A glutamate in an exposed loop is the most distinctive residue of this site on a DUF4649 domain-containing protein from Lentilactobacillus. The binder is an antibody Fv, with each chain numbered sequentially. All structures and effects described here come from computation, and none has been measured experimentally.

Target: MLEITYKNGSSLSKISYNSVEDFIANQRLETPDLEDYYEITSVTIDGKELQLSDSTILGLYKQLTA

Starting design: VH: QVQLKQSGPGLVQPSQSLSITCTVSGFSLTSYGVHWVRQSPGKGLEWLGVITGNGKIIYNTPFTSRLSINKDNSKSQVFFKMNSLQSNDTAIYYCARRNIGAGRFFEYWGQGTLVTVSA VL: DILLTQSPVILSVSPGERVSFSCRASQSSGVIIHWYQQRTNGSPRLLIKYDKESADGIPSRFSGSGSGTDFTLSINSVESEDIADYYCQQYHNKVYTFGAGTKLELK

In silico complex, binder last:
């Protein structure tokens, strides 16, 4: 389970995916759930915090598809 | 080798419709969307819309009322139709394919179709 | 929609000179810039993606920089084959937009 906490304007929001593959597939859509520029404040995979070199949705996508 | 080939140039009278066929090779229309972009002296490069791999269609707002995009996956063809053309619709029309994934940049472009709307 | 303003309209340079192309975004949040070259009678060709990353097969003399609202494409030593129009592009909130372009010409 991939869980993402991100900023949408001034408020924090949270979204979950059953797997990393489901997140990757969603971000490949023309209109994904999350914009590339949203700032990530926290991301976990099966409850374990993932460290990001670029704390944006784009950065997460690039790190998970590397 | 990825290629997008467009139907030839067109002369269109005012108020008539434009139709362009984009024939693709080297990729499946079920896996990638095909975008349409035009280039005119007055407005430069303008994104017009996309038909996605799943067949969802998104139009740029100014064109929603007069633009129609369809495809035939088995023939690897995308059909672009624009109604009610006026002189300021004179442009080179491109089909293009963007990268898969984030970033949203156009990696492959058709050769362009010059469309002239007569006065 | 995010408006991209490119300047100048025309750059006139001698071969071997360094040249820079400016692209300014109408807002700072969420802008990622890609750059294209278009030669006379040609289709656009991707040069730089994600502000600064070279596309495949692009000569090392091309580079991208910038962040926020101000982005730059540079050619560190202009060659005659670089005569073209140059465009910046972004995607935001379901819309793709392009700058109006900068023409590079030789003196």
């Amino acid at each position: 389970m991939l869980e993402i906490t991100y900023k949408n304007g001034s408020s924090l929001s949270k979204i979950s995916y059953n797997s990393v593959e489901d997140f990757i597939a969603n971000q490949r859509l023309e209109t994904p759930d999350l914009e590339d520029y949203y700032e990530i404040t926290s991301v976990t995979i099966d409850g374990k915090e993932l460290q990001l070199s670029d704390s944006t949705i784009l950065g997460l996508y690039k790190q998970l598809t590397a | 080798q990825v290629q997008l080939k467009q139907s030839g140039p067109g002369l269109v009278q005012p108020s008539q419709s434009l139709s362009i066929t984009c024939t693709v090779s080297g990729f499946s229309l079920t896996s990638y969307g095909v975008h349409w972009v035009r280039q005119s002296p007055g407005k430069g490069l303008e994104w017009l819309g996309v038909i996605t791999g799943n067949g969802k269609i998104i139009y740029n707002t100014p064109f929603t009322s007069r633009l129609s995009i369809n495809k035939d996956n088995s023939k690897s063809q995308v059909f672009f139709k624009m109604n009610s053309l006026q002189s300021n619709d004179t442009a080179i029309y491109y089909c293009a394919r963007r990268n898969i994934g984030a970033g949203r940049f156009f990696e492959y472009w058709g050769q362009g179709t010059l469309v002239t709307v007569s006065a | 929609d995010i408006l991209l303003t490119q300047s100048p309209v025309i750059l006139s340079v001698s071969p071997g000179e360094r040249v820079s192309f400016s692209c300014r975004a109408s807002q700072s949040s969420g802008v990622i810039i890609h750059w294209y070259q278009q030669r006379t009678n040609g289709s656009p060709r991707l040069l730089i993606k994600y502000d600064k990353e070279s596309a495949d097969g692009i000569p090392s003399r091309f580079s991208g920089s910038g962040s926020g609202t101000d982005f730059t494409l540079s050619i560190n030593s202009v060659e005659s084959e670089d005569i073209a129009d140059y465009y910046c592009q972004q995607y935001h909130n379901k819309v793709y937009t392009f700058g109006a372009g900068t023409k590079l010409e030789l003196k």

That glutamate, target Glu30, starts out surrounded by heavy Val50, Thr52, Arg98 and Arg104 and light Tyr96. The site continues along the loop through Thr31, Pro32, Glu35, Asp36 and Tyr37, and includes the helical residues Gln27, Arg28, Leu58, Tyr61 and Lys62. Each mutant is compared with the parent, the best design up to that point.

## Heavy A102T

Heavy Ala102, in CDR-H3, rests against target Tyr61. With threonine there, predicted binding is essentially unchanged, and the parent stays. The larger side chain also reaches target Asp36 and Leu58, while light Ile32 meets Leu58. There seems to be room for a small branched residue, but filling it brings no clear benefit.

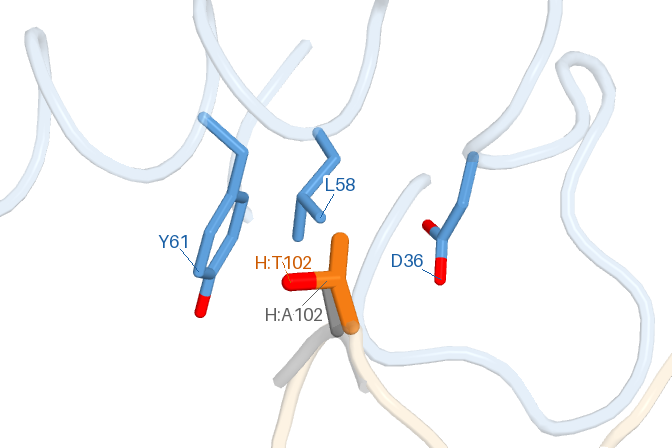
Heavy A102T with target Asp36, Leu58 and Tyr61; in the close-ups the old side chain is gray, the new one orange and the target's residues blue. Dashes in these pictures mark polar contacts in a single prediction; the text follows the consensus of the predictions, so the two can differ.

## Heavy T52V and light N93Q

Heavy Thr52 lies against target Glu30, and light Asn93 grazes Glu35. The modelled interface is about as good after both replacements, so neither is kept. Valine preserves the Glu30 contact, and glutamine only brushes Glu35 and Tyr37. Heavy Arg98 adds contact with Glu30 and a hydrogen bond to the target Arg28 backbone. Since valine resembles threonine in shape, the hydroxyl at heavy 52 is probably dispensable.

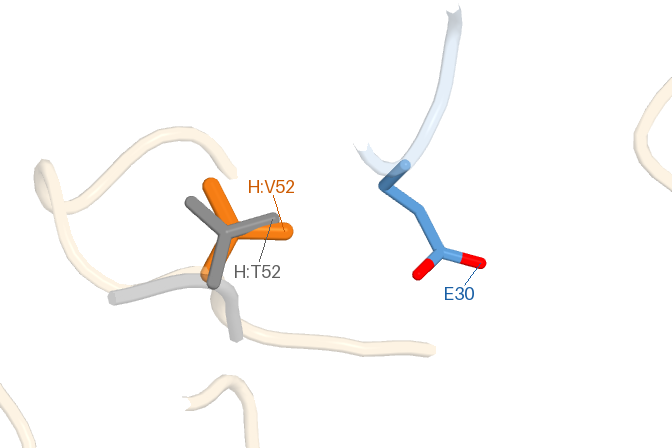
Heavy T52V beside target Glu30.

## Heavy R98Y

Heavy Arg98, in CDR-H3, forms a salt bridge with target Glu30. The tyrosine mutant is predicted to bind more weakly and is dropped. Tyrosine still touches Glu30 and hydrogen-bonds to it, but cannot offset its charge, which likely matters for so enclosed a carboxylate. Heavy Val50 also loses Glu30, heavy Ala102 loses Tyr61, and heavy Gly103 loses its backbone hydrogen bond to Asp36.

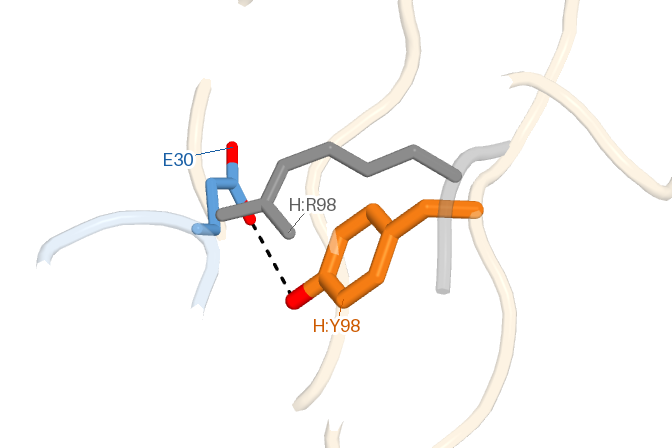
Heavy R98Y at target Glu30, with the old binder laid onto the new pose.

## Heavy G53A/I100L

Heavy Gly53, in CDR-H2, has no steady contact with the target, while heavy Ile100, in CDR-H3, leans on target Arg28. Predicted affinity is higher, and this mutant becomes the parent. Alanine stays clear of the target and leucine meets the same arginine, so the contacts do not explain the gain. Alanine might stiffen its loop, but neither replacement can be credited alone.

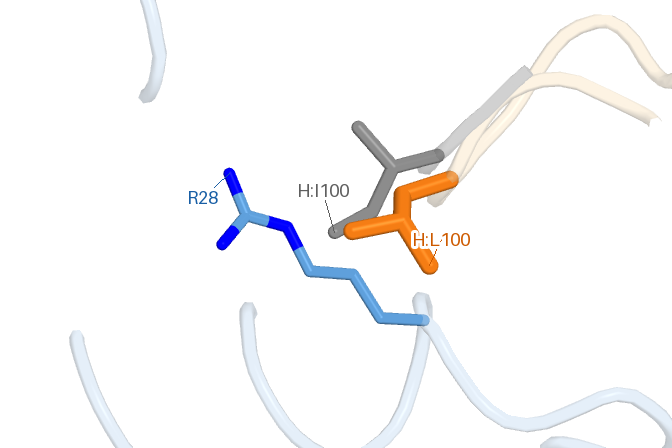
Heavy I100L next to target Arg28.

## Heavy I57T and light G30Y

Heavy Ile57 makes no lasting target contact, and light Gly30, in CDR-L1, only skims target Tyr37. Together the replacements leave predicted binding where it was, and the parent is retained. Threonine remains out of contact, while the new tyrosine settles against Tyr37. This added aromatic contact may be too peripheral to count for much.

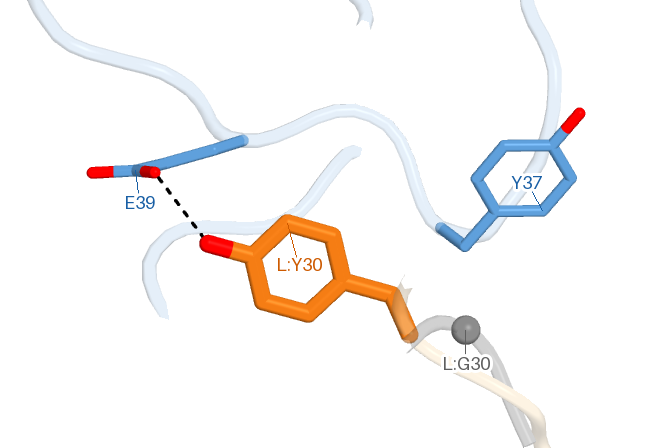
Light G30Y with target Tyr37 and Glu39.

## Heavy N54D and light K52S

Heavy Asn54 brushes target Leu29, whereas light Lys52 has no steady partner on the target. Predicted affinity hardly moves, and the pair is set aside. Neither new residue engages the target, although heavy Arg104 picks up a hydrogen bond to the Leu29 backbone. Both replacements make the binder more negative, apparently too far from the core of the site to matter.

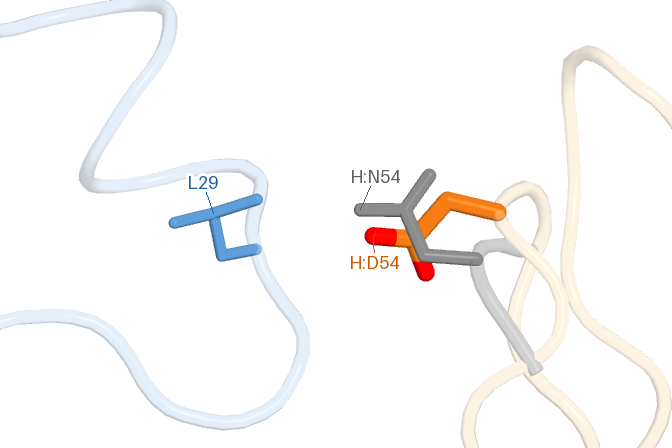
Heavy N54D near target Leu29.

## Heavy I57T/N99E

The heavy Ile57 replacement returns, paired with one at heavy Asn99 in CDR-H3; neither original residue holds a contact with the target. The modelled interface improves, and both replacements are carried forward.

The new side chains make no steady target contact either, but their surroundings rearrange. Heavy His35 now lies against Glu30 and hydrogen-bonds to it, and heavy Arg98 bonds to the Arg28 backbone. In exchange, heavy Leu100 loosens from Arg28, heavy Gly103 gives up its bond to Asp36, and heavy Arg104 loses its salt bridge with Glu30. The effect is probably indirect, through the shape of CDR-H3. I57T gave no gain in its earlier pairing, which points toward N99E without isolating it.

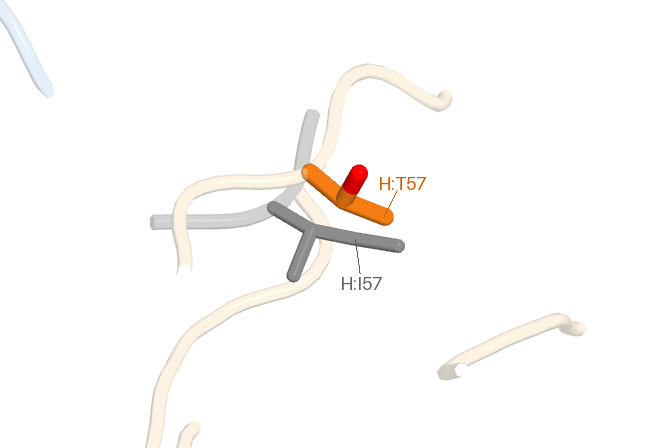
Heavy I57T, with no target residue close enough to be drawn.

## Heavy L100S

In the parent, heavy Leu100 now only grazes target Arg28. With serine in its place, the design is predicted to bind more tightly and becomes the new parent. Serine's contact with Arg28 is just as faint, so no new interaction accounts for the result. Once the loop has rearranged, a small polar residue may suit this position better than a hydrophobic one with little to cover.

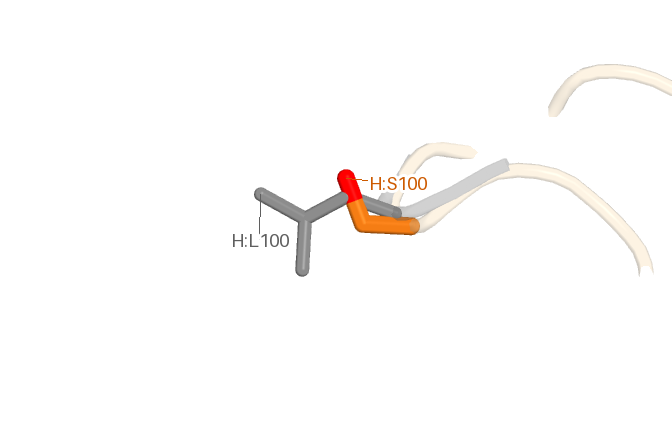
Heavy L100S, with no target residue near enough to appear.

## Heavy I58M

Heavy Ile58, in CDR-H2, makes glancing contact with target Thr31. Methionine produces no appreciable change in predicted affinity and is not adopted. Its longer side chain sits more fully against Thr31, but heavy Arg104 loses its hydrogen bond to the Glu30 backbone. The gain and the loss may cancel.

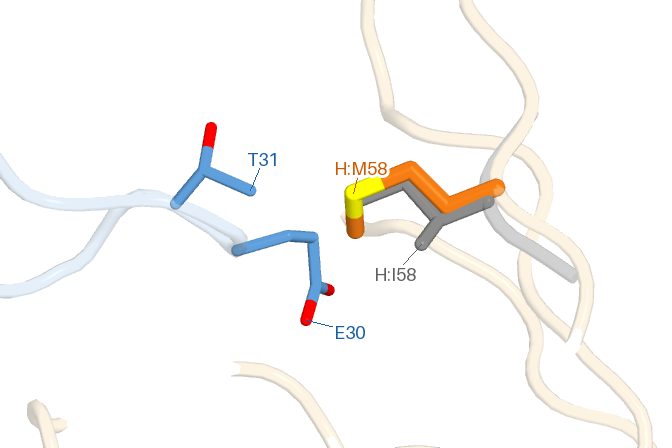
Heavy I58M with target Glu30 and Thr31.

## Heavy G101K/R104A

Heavy Gly101 lies at the fringe of target Arg28 and Tyr61. Heavy Arg104 hydrogen-bonds to the backbone of Gln27, Leu29 and Glu30 and rests on Pro32. Predicted binding is much weaker for this mutant, and the parent stands.

Alanine has no steady target contact, lysine lies against the like-charged Arg28, and the pose shifts. Heavy Gly33 and Arg98 gain contacts with Glu30, and heavy Trp47 with Thr31, but heavy Ala102 leaves Gln27 and Arg28, and light Tyr50 leaves Lys62. Losing the arginine's hold on the backbone is a likely cause, though the lysine may contribute.

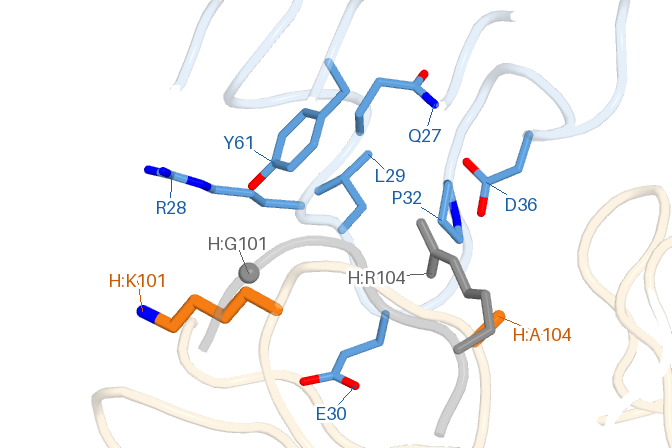
Heavy G101K/R104A with target Gln27, Arg28, Leu29, Glu30, Pro32, Asp36 and Tyr61.

## Heavy R104L and light Y91N

Here leucine replaces the backbone-binding heavy Arg104, and asparagine replaces light Tyr91, which brushes target Glu30 and Glu35. The modelled interface deteriorates, so both are discarded. Neither new residue keeps a steady target contact. Fresh hydrogen bonds, from the light Asn93 backbone to Glu35 and from light Lys94 to the Pro32 backbone, do not make up the difference. Leucine offers bulk but no side-chain donors, which plausibly explains part of the loss.

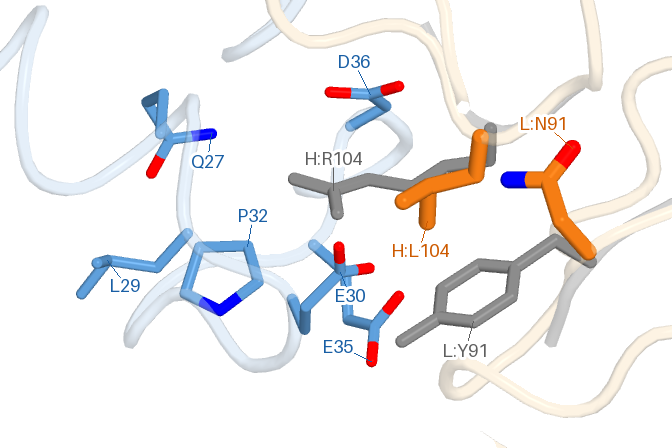
Heavy R104L and light Y91N with target Gln27, Leu29, Glu30, Pro32, Glu35 and Asp36.

## Heavy R104N

This mutant changes only heavy Arg104, the partner of Pro32 and of the target backbone at Gln27, Leu29 and Glu30. Predicted affinity is far lower, and the arginine stays. Asparagine merely skims Asp36, and extra contact between heavy Arg98 and Glu30 does not compensate. This isolates the importance of position 104. Alanine, leucine and asparagine all lack the length and the charged guanidinium group that probably let arginine reach several backbone carbonyls at once.

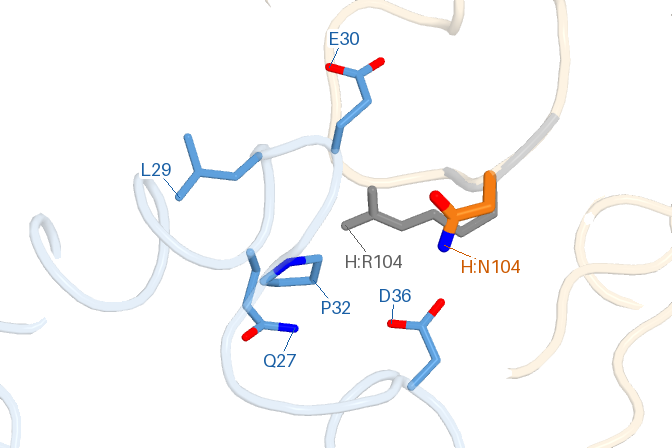
Heavy R104N with target Gln27, Leu29, Glu30, Pro32 and Asp36.

## Heavy A102S and light Y91R

Heavy Ala102 now nestles against target Gln27, Arg28 and Tyr61, with a backbone hydrogen bond to Tyr61; light Tyr91 just reaches Glu30 and Glu35. The mutant is predicted to bind about as well as the parent, which is kept.

Serine retains the alanine's contacts except Arg28. Arginine forms salt bridges with both glutamates and bonds to the Glu30 backbone, and light Tyr96 engages Glu30 too. However, heavy His35 and Val50 no longer press against Glu30, and heavy Arg104 loses its bond to that residue's backbone. The new partners seem to displace existing ones around an already crowded glutamate.

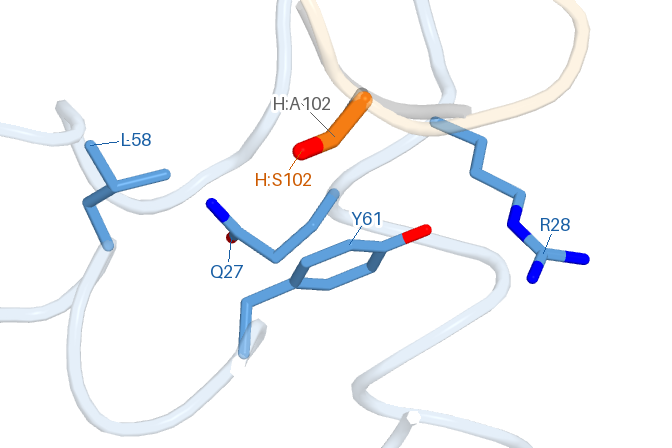
Heavy A102S with target Gln27, Arg28, Leu58 and Tyr61.

## Heavy G33D/V50I

Heavy Gly33, in CDR-H1, lightly touches target Glu30, and heavy Val50 sits firmly against it. The modelled interface deteriorates sharply, and the mutant is rejected. Isoleucine keeps the contact, but aspartate puts a negative charge close to the glutamate. Heavy His35 and Thr52 lose their close fit with Glu30, while light Tyr91 and Tyr96 gain hydrogen bonds to it. Repulsion is the likeliest cause, although crowding by isoleucine cannot be excluded.

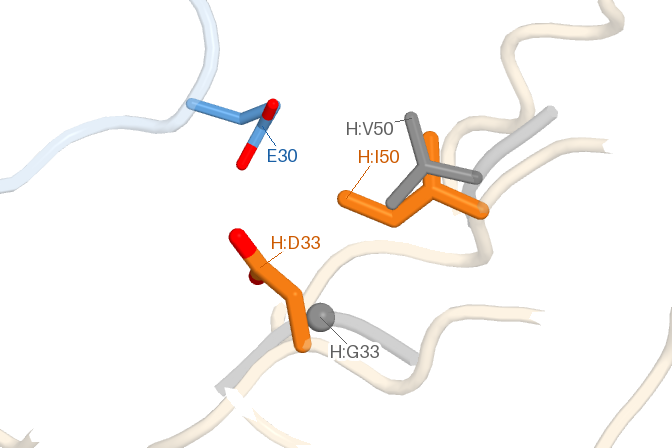
Heavy G33D/V50I around target Glu30.

## Light Y50R

Light Tyr50, in CDR-L2, lies across target Leu58 and Lys62. With arginine there, predicted binding is weaker, so tyrosine remains. Arginine touches the same residues, which suggests that the quality of the contact differs. A flat ring probably covers leucine and the lysine's hydrocarbon stem better, and it avoids placing a positive charge near Lys62.

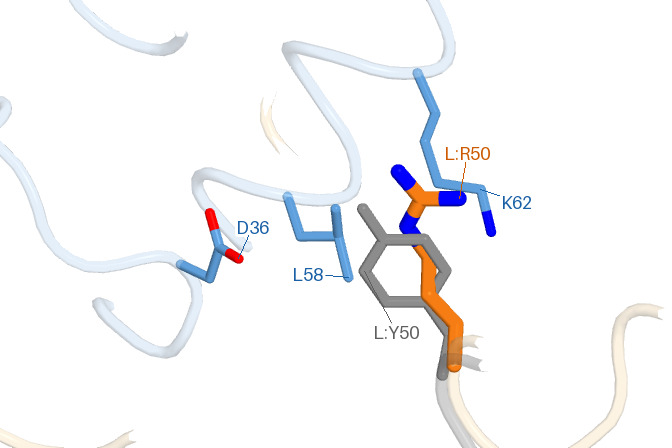
Light Y50R with target Asp36, Leu58 and Lys62.

## Light K94V

Light Lys94, in CDR-L3, rests on target Thr31. Predicted affinity is much the same with valine, and the parent is unchanged. Valine maintains the contact, though heavy Arg104 loses its bond to the Glu30 backbone. The position appears to supply nonpolar contact, with little need for the charge.

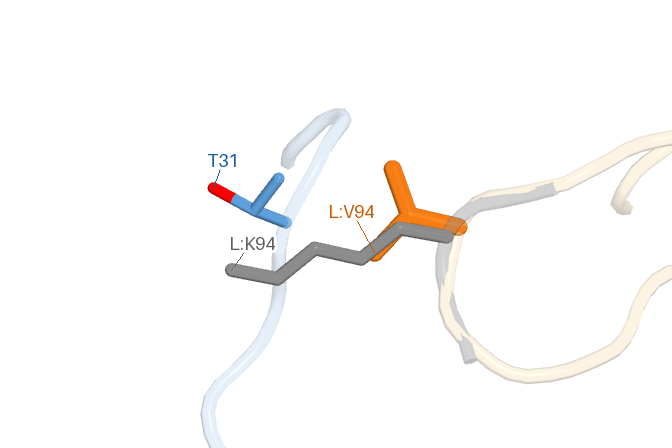
Light K94V beside target Thr31.

## What the target wants

The best design overall is the start plus heavy G53A/I57T/N99E/L100S. Its predicted binding is far stronger than the starting design's, and its interface is modelled with confidence.

Final design: VH: QVQLKQSGPGLVQPSQSLSITCTVSGFSLTSYGVHWVRQSPGKGLEWLGVITANGKTIYNTPFTSRLSINKDNSKSQVFFKMNSLQSNDTAIYYCARRESGAGRFFEYWGQGTLVTVSA VL: DILLTQSPVILSVSPGERVSFSCRASQSSGVIIHWYQQRTNGSPRLLIKYDKESADGIPSRFSGSGSGTDFTLSINSVESEDIADYYCQQYHNKVYTFGAGTKLELK

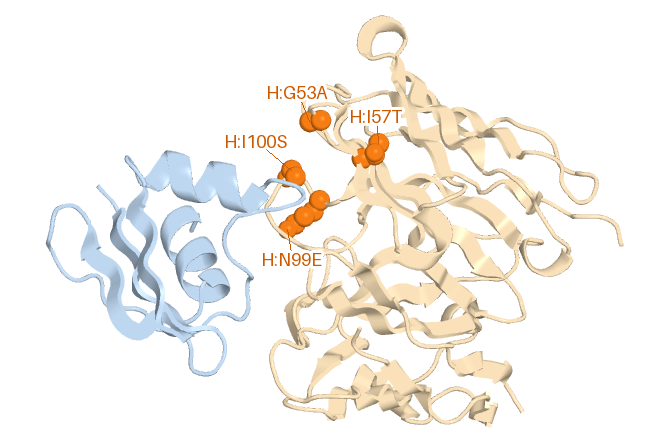
The whole final complex, with the target pale blue, the binder pale orange and the side chains that differ from the start as orange spheres.

The predictions favor a pocket built around target Glu30, with arginine at heavy 98 for the salt bridge, histidine at heavy 35 for a hydrogen bond, and compact side chains at heavy 50 and 52 as walls. They strongly favor arginine at heavy 104, which grips the neighboring backbone.

Beyond that pocket, they favor a small residue at heavy 102 against Tyr61, and tyrosine at light 50 over Leu58 and Lys62. Light Glu53 pairs with Lys62 and light His92 bonds to Tyr37, though neither was varied. Light 94 accepts lysine or valine against Thr31.

The predicted gains come from positions with little or no final target contact, so residues that may shape the heavy loops deserve attention, while extra contacts at the rim bring no clear advantage. The predictions argue against replacing either key arginine, putting a positive charge at light 50, or crowding Glu30, especially with an acidic side chain.